# Side-chain swaps in a minibinder against an ASCH domain-containing protein

The target is an ASCH domain-containing protein from Actinomycetes.

Target sequence: MTSKDLRTAPEFAGLPICEFAFPGPLREKLIAAILDGSKISTTATLIEFEVEQEKLPRVGEREVVVDSAGHGVAVIEMTEVRMDRLADVDLQHAVDEGEGFTTVAQWRAGHEDFWHSPDMRAAMKDPEFTVDDSTMLVLQRFKVIARLP

Starting binder sequence: SSEKEFPMSGGRFFLKLVRRFVAKKAKGDDSNEGFAEMQLKALRSLAKNYPDALRPMLSPEEFAALLKLA

Predicted starting complex, target first:
């Protein structure tokens, strides 16, 4: 009942797992959006990568998207990785998140609520973590290259 | 059974942090080395506040380990 079962599938052994939300209705909604092509982007702050000392994703990297039961449902491939300021995020990126945003303002408000939450600040090791217009983001685009049974 | 859904779709950072913690335990390393105290509190808070979201992705032993964090 863990991601361990996913790792034993022969064709996807060794690929990292992609989890867009906690298990539950939101994850299933995002998976549906990935599978129907309406979700093709995602956002993180550069600081998230720095805090965990992670390398940025690279174009061509593949990940297995998992459902709420931990089963792989799709393989996605990164098609674009770019950095931009929070102030410069374009409407197409916000729409392509597949979460129903129709304006950049809606997209930004939702992300700021998350980034400024106490649990996110604690995980970032900064109880006053705050984003602003100059905050550097890592903007990713991807495509589905396989649907899993 | 009205469990809170995490309010933000972008919880990937949290899930990566949970996965890193669990992987350390799976290797038999029961220390909290590599995590700041604030991060351990965040992990416990996630397990306490979102048990129905987290429990299905973890073994019972892994979930219990999160709940025992200080």
């Amino acid at each position: 009942m863990t991601s361990k079962d996913l790792r034993t599938a022969p064709e996807f052994a060794g690929l990292p797992i992609c989890e867009f939300a906690f298990p539950g209705p939101l994850r299933e909604k995002l998976i549906a959006a990935i599978l129907d092509g309406s979700k093709i982007s995602t956002t993180a702050t550069l600081i998230e990568f720095e805090v965990e000392q992670e390398k940025l994703p690279r174009v061509g990297e593949r990940e297995v998207v998992v459902d709420s039961a931990g089963h792989g449902v799709a393989v996605i491939e990164m098609t674009e990785v770019r950095m931009d300021r929070l102030a410069d995020v374009d409407l197409q990126h916000a729409v392509d998140e597949g979460e129903g945003f129709t304006t950049v303002a809606q997209w930004r408000a939702g992300h700021e609520d998350f980034w400024h939450s106490p649990d996110m600040r604690a995980a970032m090791k900064d109880p006053e973590f705050t984003v602003d217009d100059s905050t550097m983001l890592v903007l990713q685009r991807f495509k589905v290259i396989a649907r899993l049974p | 059974s009205s469990e809170k859904e995490f309010p933000m779709s972008g919880g990937r950072f949290f899930l990566k942090l949970v996965r890193r913690f669990v992987a350390k335990k799976a290797k038999g390393d029961d220390s909290n080395e590599g995590f700041a105290e604030m991060q351990l509190k965040a992990l416990r808070s996630l397990a306490k506040n979102y048990p129905d979201a987290l429990r299905p992705m973890l073994s019972p032993e892994e979930f219990a380990a999160l709940l025992k964090l200080a």

All structures and binding effects described here come from computational prediction, with no laboratory measurement behind them.

## Round 1: F6L and M8F

Carrying F6L and M8F, the complex is predicted to be more stable than with the starting binder, and this variant becomes the parent sequence.

Both swaps lie in the binder's opening loop. Phe6 touches target Phe22 and Phe114, whereas Leu6 keeps only Phe22. Binder Phe8 retains methionine's contacts with target Gly110, His111 and Phe114 and adds Glu99. The rigid ring may fill this site better, although neither swap is tested alone.

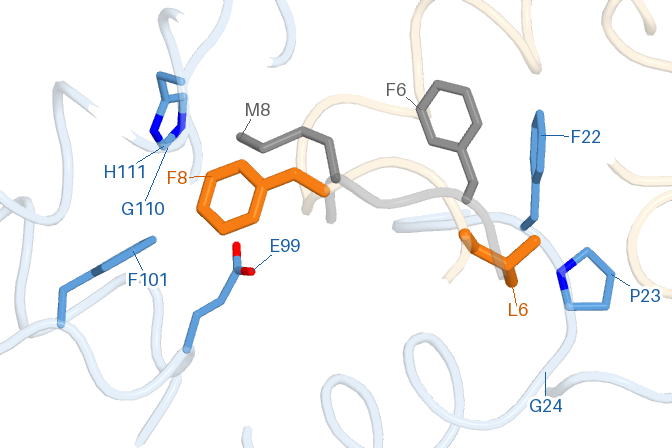
F6L and M8F near target Phe22, Glu99 and His111, with old side chains gray, new ones orange and target residues blue. Only one of the repeated predictions is pictured each time, with dashes for its possible hydrogen bonds; the description keeps to bonds found in a majority of the models.

## Round 2: R12Y and L15W

In terms of predicted binding, R12Y and L15W make the binder far inferior to the parent sequence.

In the parent, loop residue Arg12 forms a salt bridge with target Glu63, and Leu15 of helix 1 rests against target Glu19, Ala21 and Phe22. The variant cannot be placed reliably. Plausibly, tyrosine forfeits the charge pairing while tryptophan crowds its site.

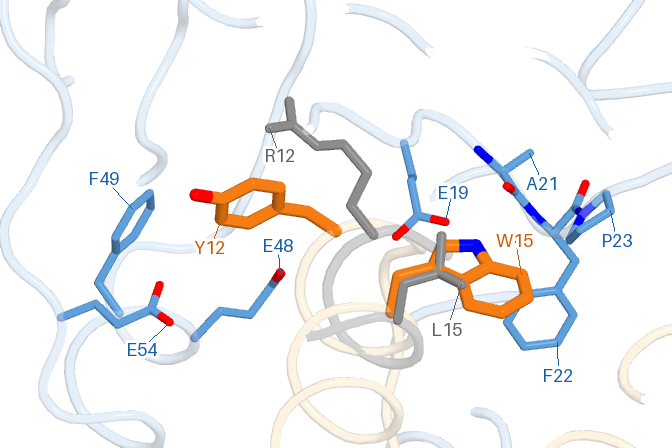
R12Y and L15W, overlaid on the parent's pose, near target Glu19, Ala21 and Phe22.

## Round 3: L46I and Y50V

When you put L46I and Y50V into the binder, predicted affinity falls sharply, so both are discarded.

Binder Leu46, in helix 2, and Tyr50, in the following loop, both meet target Phe22, and Leu46 also touches target Asp119. No dependable complex emerges after the swaps. Isoleucine and valine branch close to the backbone and may enclose the target's ring less well.

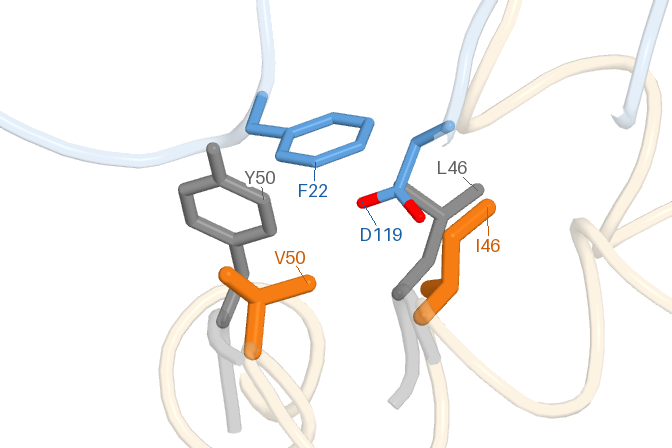
L46I and Y50V, overlaid on the parent's pose, beside target Phe22 and Asp119.

## Round 4: L17H and R20N

Against the target, the variant with L17H and R20N is predicted to perform far worse than the parent sequence.

On binder helix 1, Leu17 contacts target Ala123 and Arg20 pairs with target Glu52. The new contacts are uncertain, but histidine brings polarity to a hydrophobic contact, and short, neutral asparagine cannot form a salt bridge. Either could explain the loss.

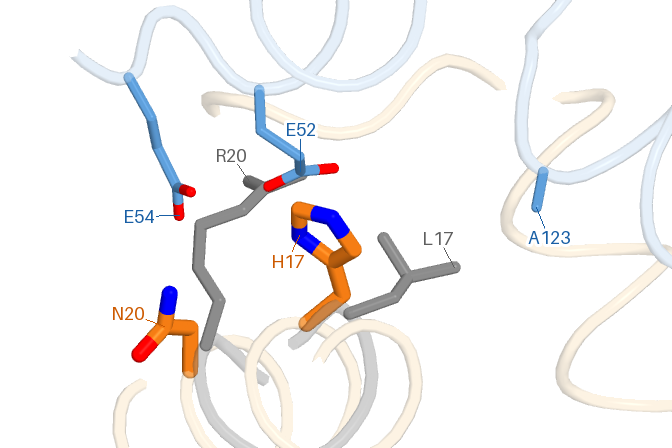
L17H and R20N, overlaid on the parent's pose, near target Glu52, Glu54 and Ala123.

## Round 5: P56R and L67E

For the binder carrying P56R and L67E, computed association is favored over that of the parent sequence, and both swaps carry forward.

In binder helix 3, Pro56 only grazes target Ser68, whereas Arg56 lies against target Pro23. Position 67, in binder helix 4, makes no lasting target contact as either residue. The new contact is a plausible cause, but an effect of either swap on the binder's own fold remains possible.

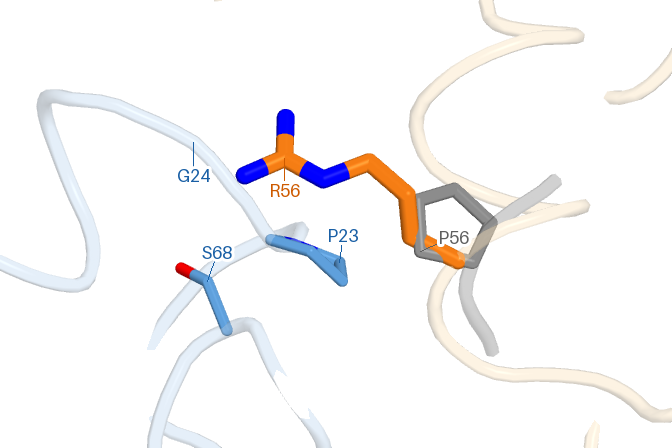
P56R beside target Pro23, Gly24 and Ser68.

## Round 6: M38Q and Q39E

With M38Q and Q39E, the modelled complex appears much less stable than that of the parent sequence.

Both sit in binder helix 2. Met38 spans target Ala122, Lys125, Asp126 and Pro127, while Gln38 reaches only Ala122 and Lys125. Binder Gln39 hydrogen-bonds to target Glu52 and the backbone of Ala123. Glu39 loses these bonds and sets its negative charge near Glu52, probably turning attraction into repulsion.

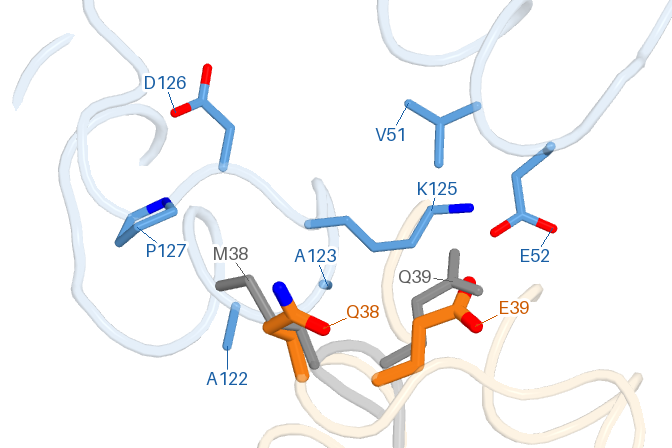
M38Q and Q39E among target Glu52, Ala122, Ala123 and Lys125.

## Round 7: A23E and Q39E

As a partner for the target, the binder with A23E and Q39E is expected to be far inferior to the parent sequence.

Binder Ala23, in helix 1, has no persistent target contact, and the variant's placement is unresolved. Q39E has now accompanied a large loss twice, which suggests that the acidic surface at target Glu52 needs a hydrogen-bond donor.

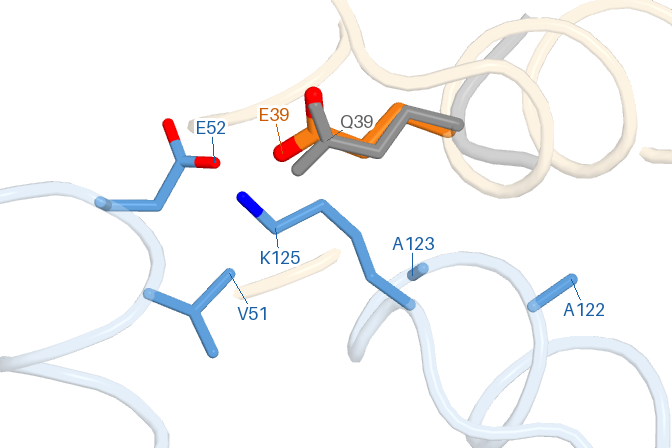
Q39E, overlaid on the parent's pose, near target Glu52, Ala123 and Lys125.

## Round 8: L15I and M57K

Putting L15I and M57K into the binder lowers predicted affinity steeply, and the parent sequence stays.

Binder Leu15 lies along target Glu19, Ala21 and Phe22, while Met57 of binder helix 3 covers target Pro23. Without a trustworthy pose for the variant, the reasons are tentative: isoleucine's branching may fit poorly, and lysine brings a charge to a nonpolar ring.

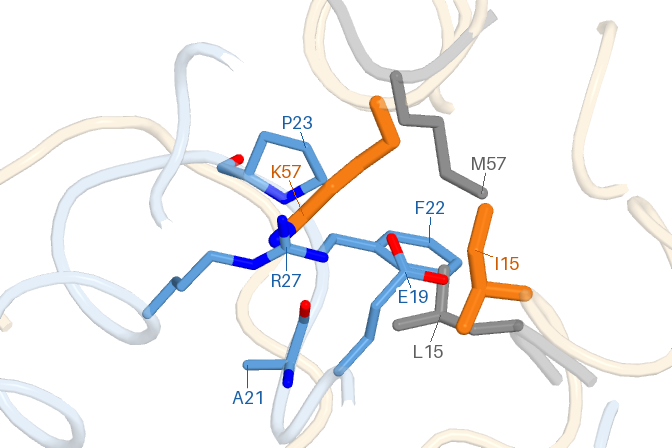
L15I and M57K, overlaid on the parent's pose, near target Ala21, Phe22 and Pro23.

## Round 9: F13K and R20P

The variant with F13K and R20P performs far worse than the parent sequence in the prediction.

Phe13, in binder helix 1, nestles among target Glu48, Val51, Glu52, Met120, Ala123 and Met124. Lysine might suit the glutamates but lacks the ring's broad nonpolar face. Proline removes binder Arg20's salt bridge to target Glu52 and probably distorts the helix. No reliable arrangement is available to separate these effects.

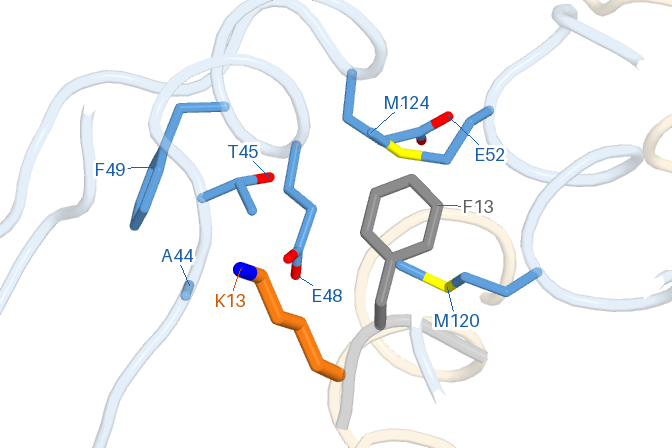
F13K, overlaid on the parent's pose, among target Glu48, Glu52, Met120 and Met124.

## Round 10: F13V and A53M

With F13V and A53M, predicted association is disfavored relative to the parent sequence.

Binder Val13 keeps target Glu48, Met120 and Met124 but no longer reaches Val51, Glu52 or Ala123. Its neighbor Phe14 loses target Phe114 and Met120. In binder helix 3, Met53 adds target Pro23 to alanine's contact with Phe22, and binder Arg12 gains a salt bridge to target Glu54. These gains apparently fail to offset the thinner aromatic packing.

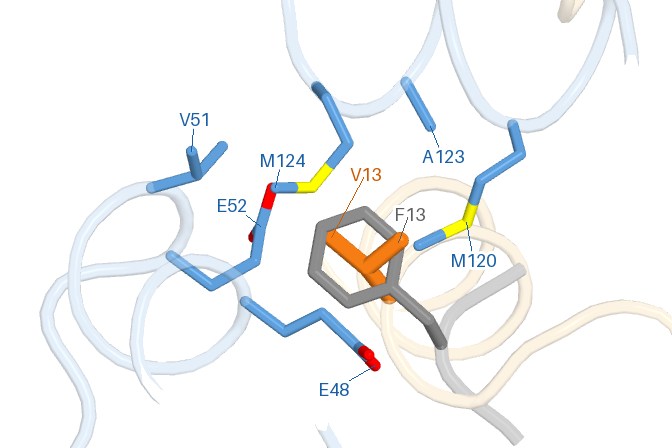
F13V among target Glu48, Val51, Met120 and Met124.

## Round 11: E5W and R19D

Carrying E5W and R19D, the complex is computed to be far less stable than that of the parent sequence.

Binder Glu5, in the opening loop, merely brushes target Pro25. Arg19, in binder helix 1, touches target Ile17 and forms a salt bridge with Glu19. The variant's geometry is uncertain, but aspartate would likely repel that glutamate. The tryptophan's share is unknown.

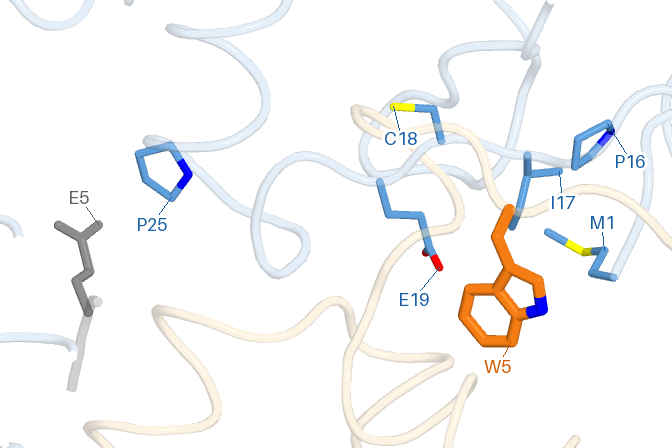
E5W, overlaid on the parent's pose, with target Ile17, Glu19 and Pro25.

## Round 12: Y50I and R56P

For binding the target, Y50I and R56P are predicted to leave the binder far inferior to the parent sequence.

The swaps remove binder Tyr50 from target Phe22 and binder Arg56 from target Pro23, and no convincing pose results. Earlier parents tolerate Pro56, and Y50V also accompanies a large loss, so suspicion falls on the missing aromatic ring.

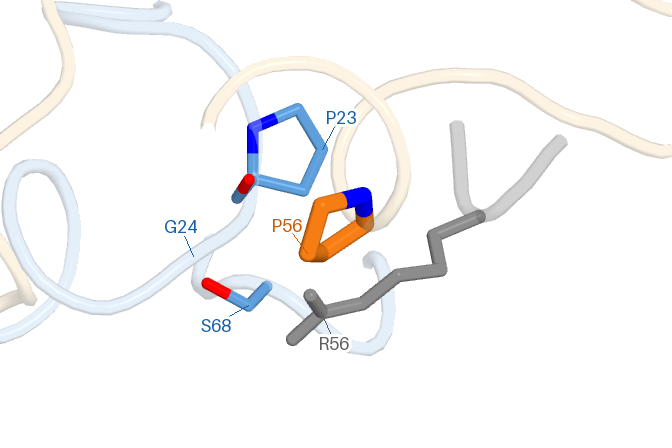
R56P, overlaid on the parent's pose, beside target Pro23, Gly24 and Ser68.

## Round 13: R12N and A53I

When R12N and A53I enter the binder, computed affinity drops far below that of the parent sequence.

Binder Arg12 leans on target Phe20 and pairs with Glu63, whereas Asn12 only skims target Glu19, Phe20 and Ala21. Binder Ile53 keeps target Phe22 and adds Pro23, but binder Tyr50 loses its Phe22 contact. Both the missing salt bridge and disturbed packing may contribute.

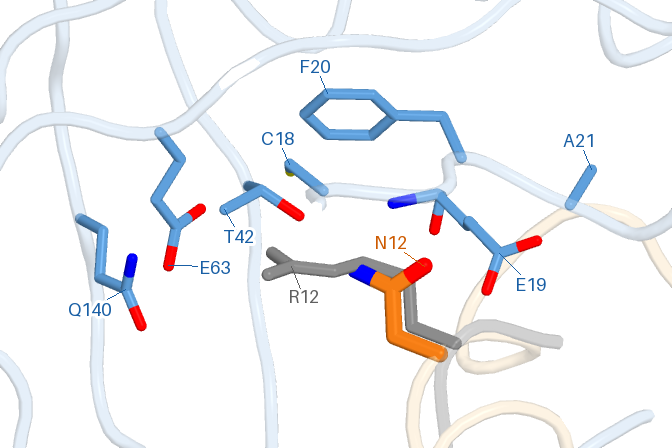
R12N near target Glu19, Phe20, Ala21 and Glu63.

## Round 14: F8Y and Q39N

Against the target, the variant with F8Y and Q39N is expected to fare much worse than the parent sequence.

In this parent, binder Phe8 contacts target Glu99, Phe101 and Gly110, while Tyr8 makes only glancing contact with target Leu26 and Gly110. Binder Asn39 scarcely reaches target Val51 and Glu52 and loses glutamine's hydrogen bonds. The added hydroxyl may fit poorly, and the amide seems to need glutamine's length.

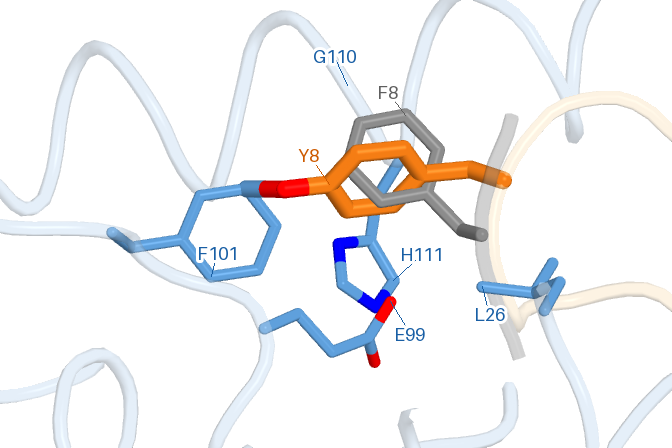
F8Y near target Leu26, Glu99, Phe101 and Gly110.

## Round 15: F13L and R19K

For the binder carrying F13L and R19K, modelled association is strongly disfavored relative to the parent sequence.

Both swaps are conservative, yet the new contacts cannot be assigned with confidence. Leucine may fill less of binder Phe13's site at target Met120 and Met124, and lysine may pair with target Glu19 less well than arginine. The contacts do not explain why this loss exceeds that of the Val13 variant.

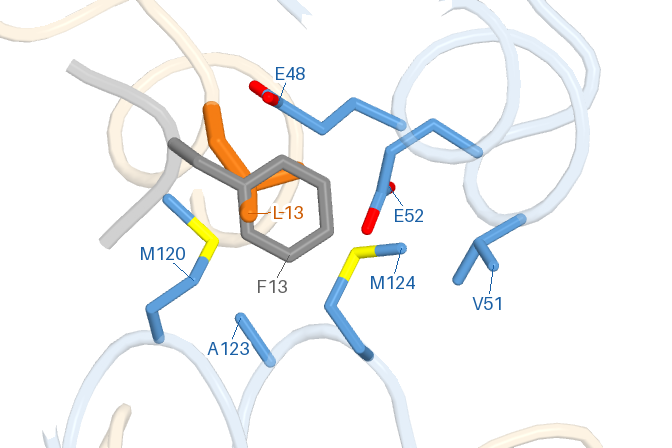
F13L among target Glu48, Glu52, Met120 and Met124.

## Round 16: L6F and L15Q

With L6F and L15Q, the predicted complex appears more stable than that of the parent sequence, and both swaps are kept.

Binder Gln15 preserves leucine's contacts with target Glu19, Ala21 and Phe22 and adds hydrogen bonds to the backbone of Glu19 and Ala21. A slender side chain ending in an amide seems well suited to this accessible backbone. The restored binder Phe6 touches target Ala21 as well as Phe22, so it may share the credit. Nearby, binder Phe8 trades target Glu99 for Ser117.

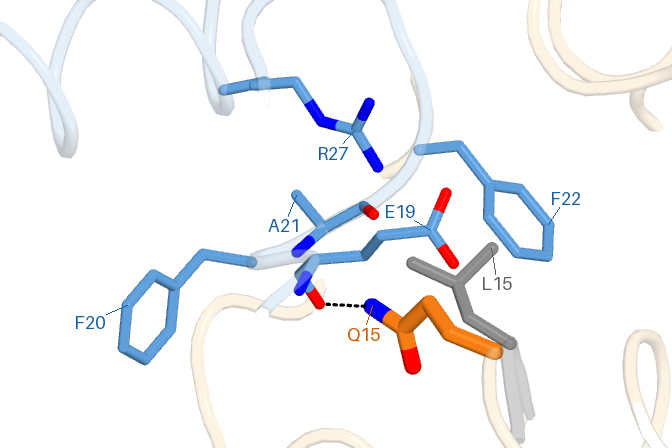
L15Q beside target Glu19, Phe20, Ala21 and Phe22.

## Round 17: R12M and R19G

In predicted binding, R12M and R19G make the binder far inferior to the parent sequence.

Binder Arg12 lies along target Cys18, Glu19 and Phe20 and pairs with Glu63, while binder Arg19 pairs with target Glu19. The variant finds no well-defined position. Neither replacement can form a salt bridge, and glycine may also loosen helix 1.

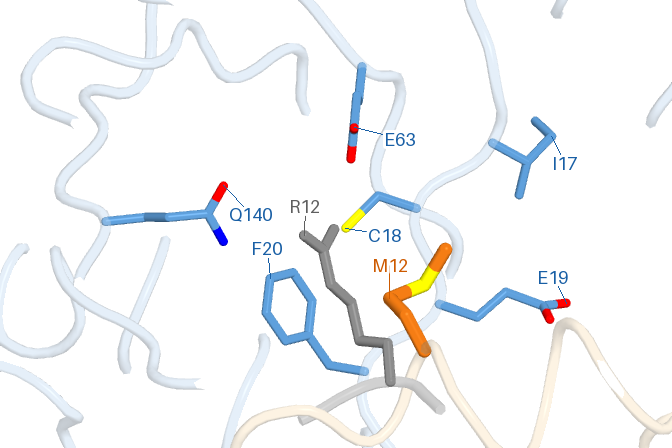
R12M near target Cys18, Glu19, Phe20 and Glu63.

## The resulting design

The best design is the round 16 variant, predicted to bind far better than the start. It differs from the start by M8F, L15Q, P56R and L67E.

Final binder sequence: SSEKEFPFSGGRFFQKLVRRFVAKKAKGDDSNEGFAEMQLKALRSLAKNYPDALRRMLSPEEFAALEKLA

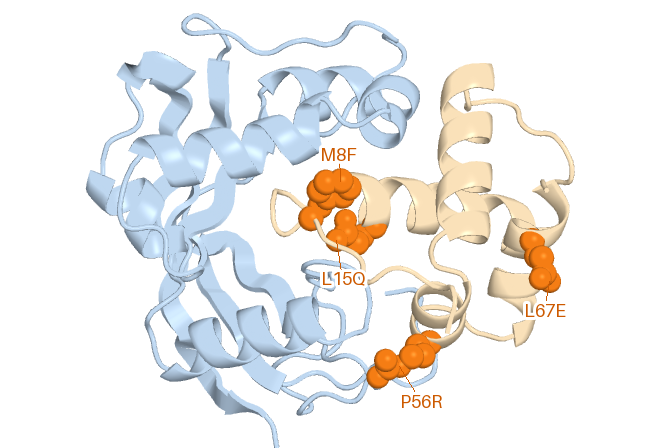
The whole final complex, with the target pale blue, the binder pale orange and side chains that differ from the start as orange spheres.

## What this target wants from a binder

Because the swaps come in pairs, preferences at single positions are inferences. The predictions favor a hydrophobic center in which binder Phe6, Phe14, Leu46, Tyr50, Ala53, Leu54 and Met57 surround target Phe22. Binder Phe13, Phe14 and Met38 cover the target stretch from Asp119 to Pro127, with binder Phe8 near target Phe114 and binder Arg56 against target Pro23.

Around this center, they favor positive charges facing glutamates: binder Arg12, Lys16, Arg19 and Arg20 meet target Glu63, Glu54, Glu19 and Glu52, respectively. Glutamine suits binder positions 15 and 39, where it hydrogen-bonds to the target backbone.

The predictions disfavor variants that remove the salt-bridging arginines, place acids at binder positions 19 or 39, or give up the rings at 13 or 50. Enlarging binder Ala53 adds contact without improving either variant that does so, and even conservative swaps at this interface can accompany large predicted losses.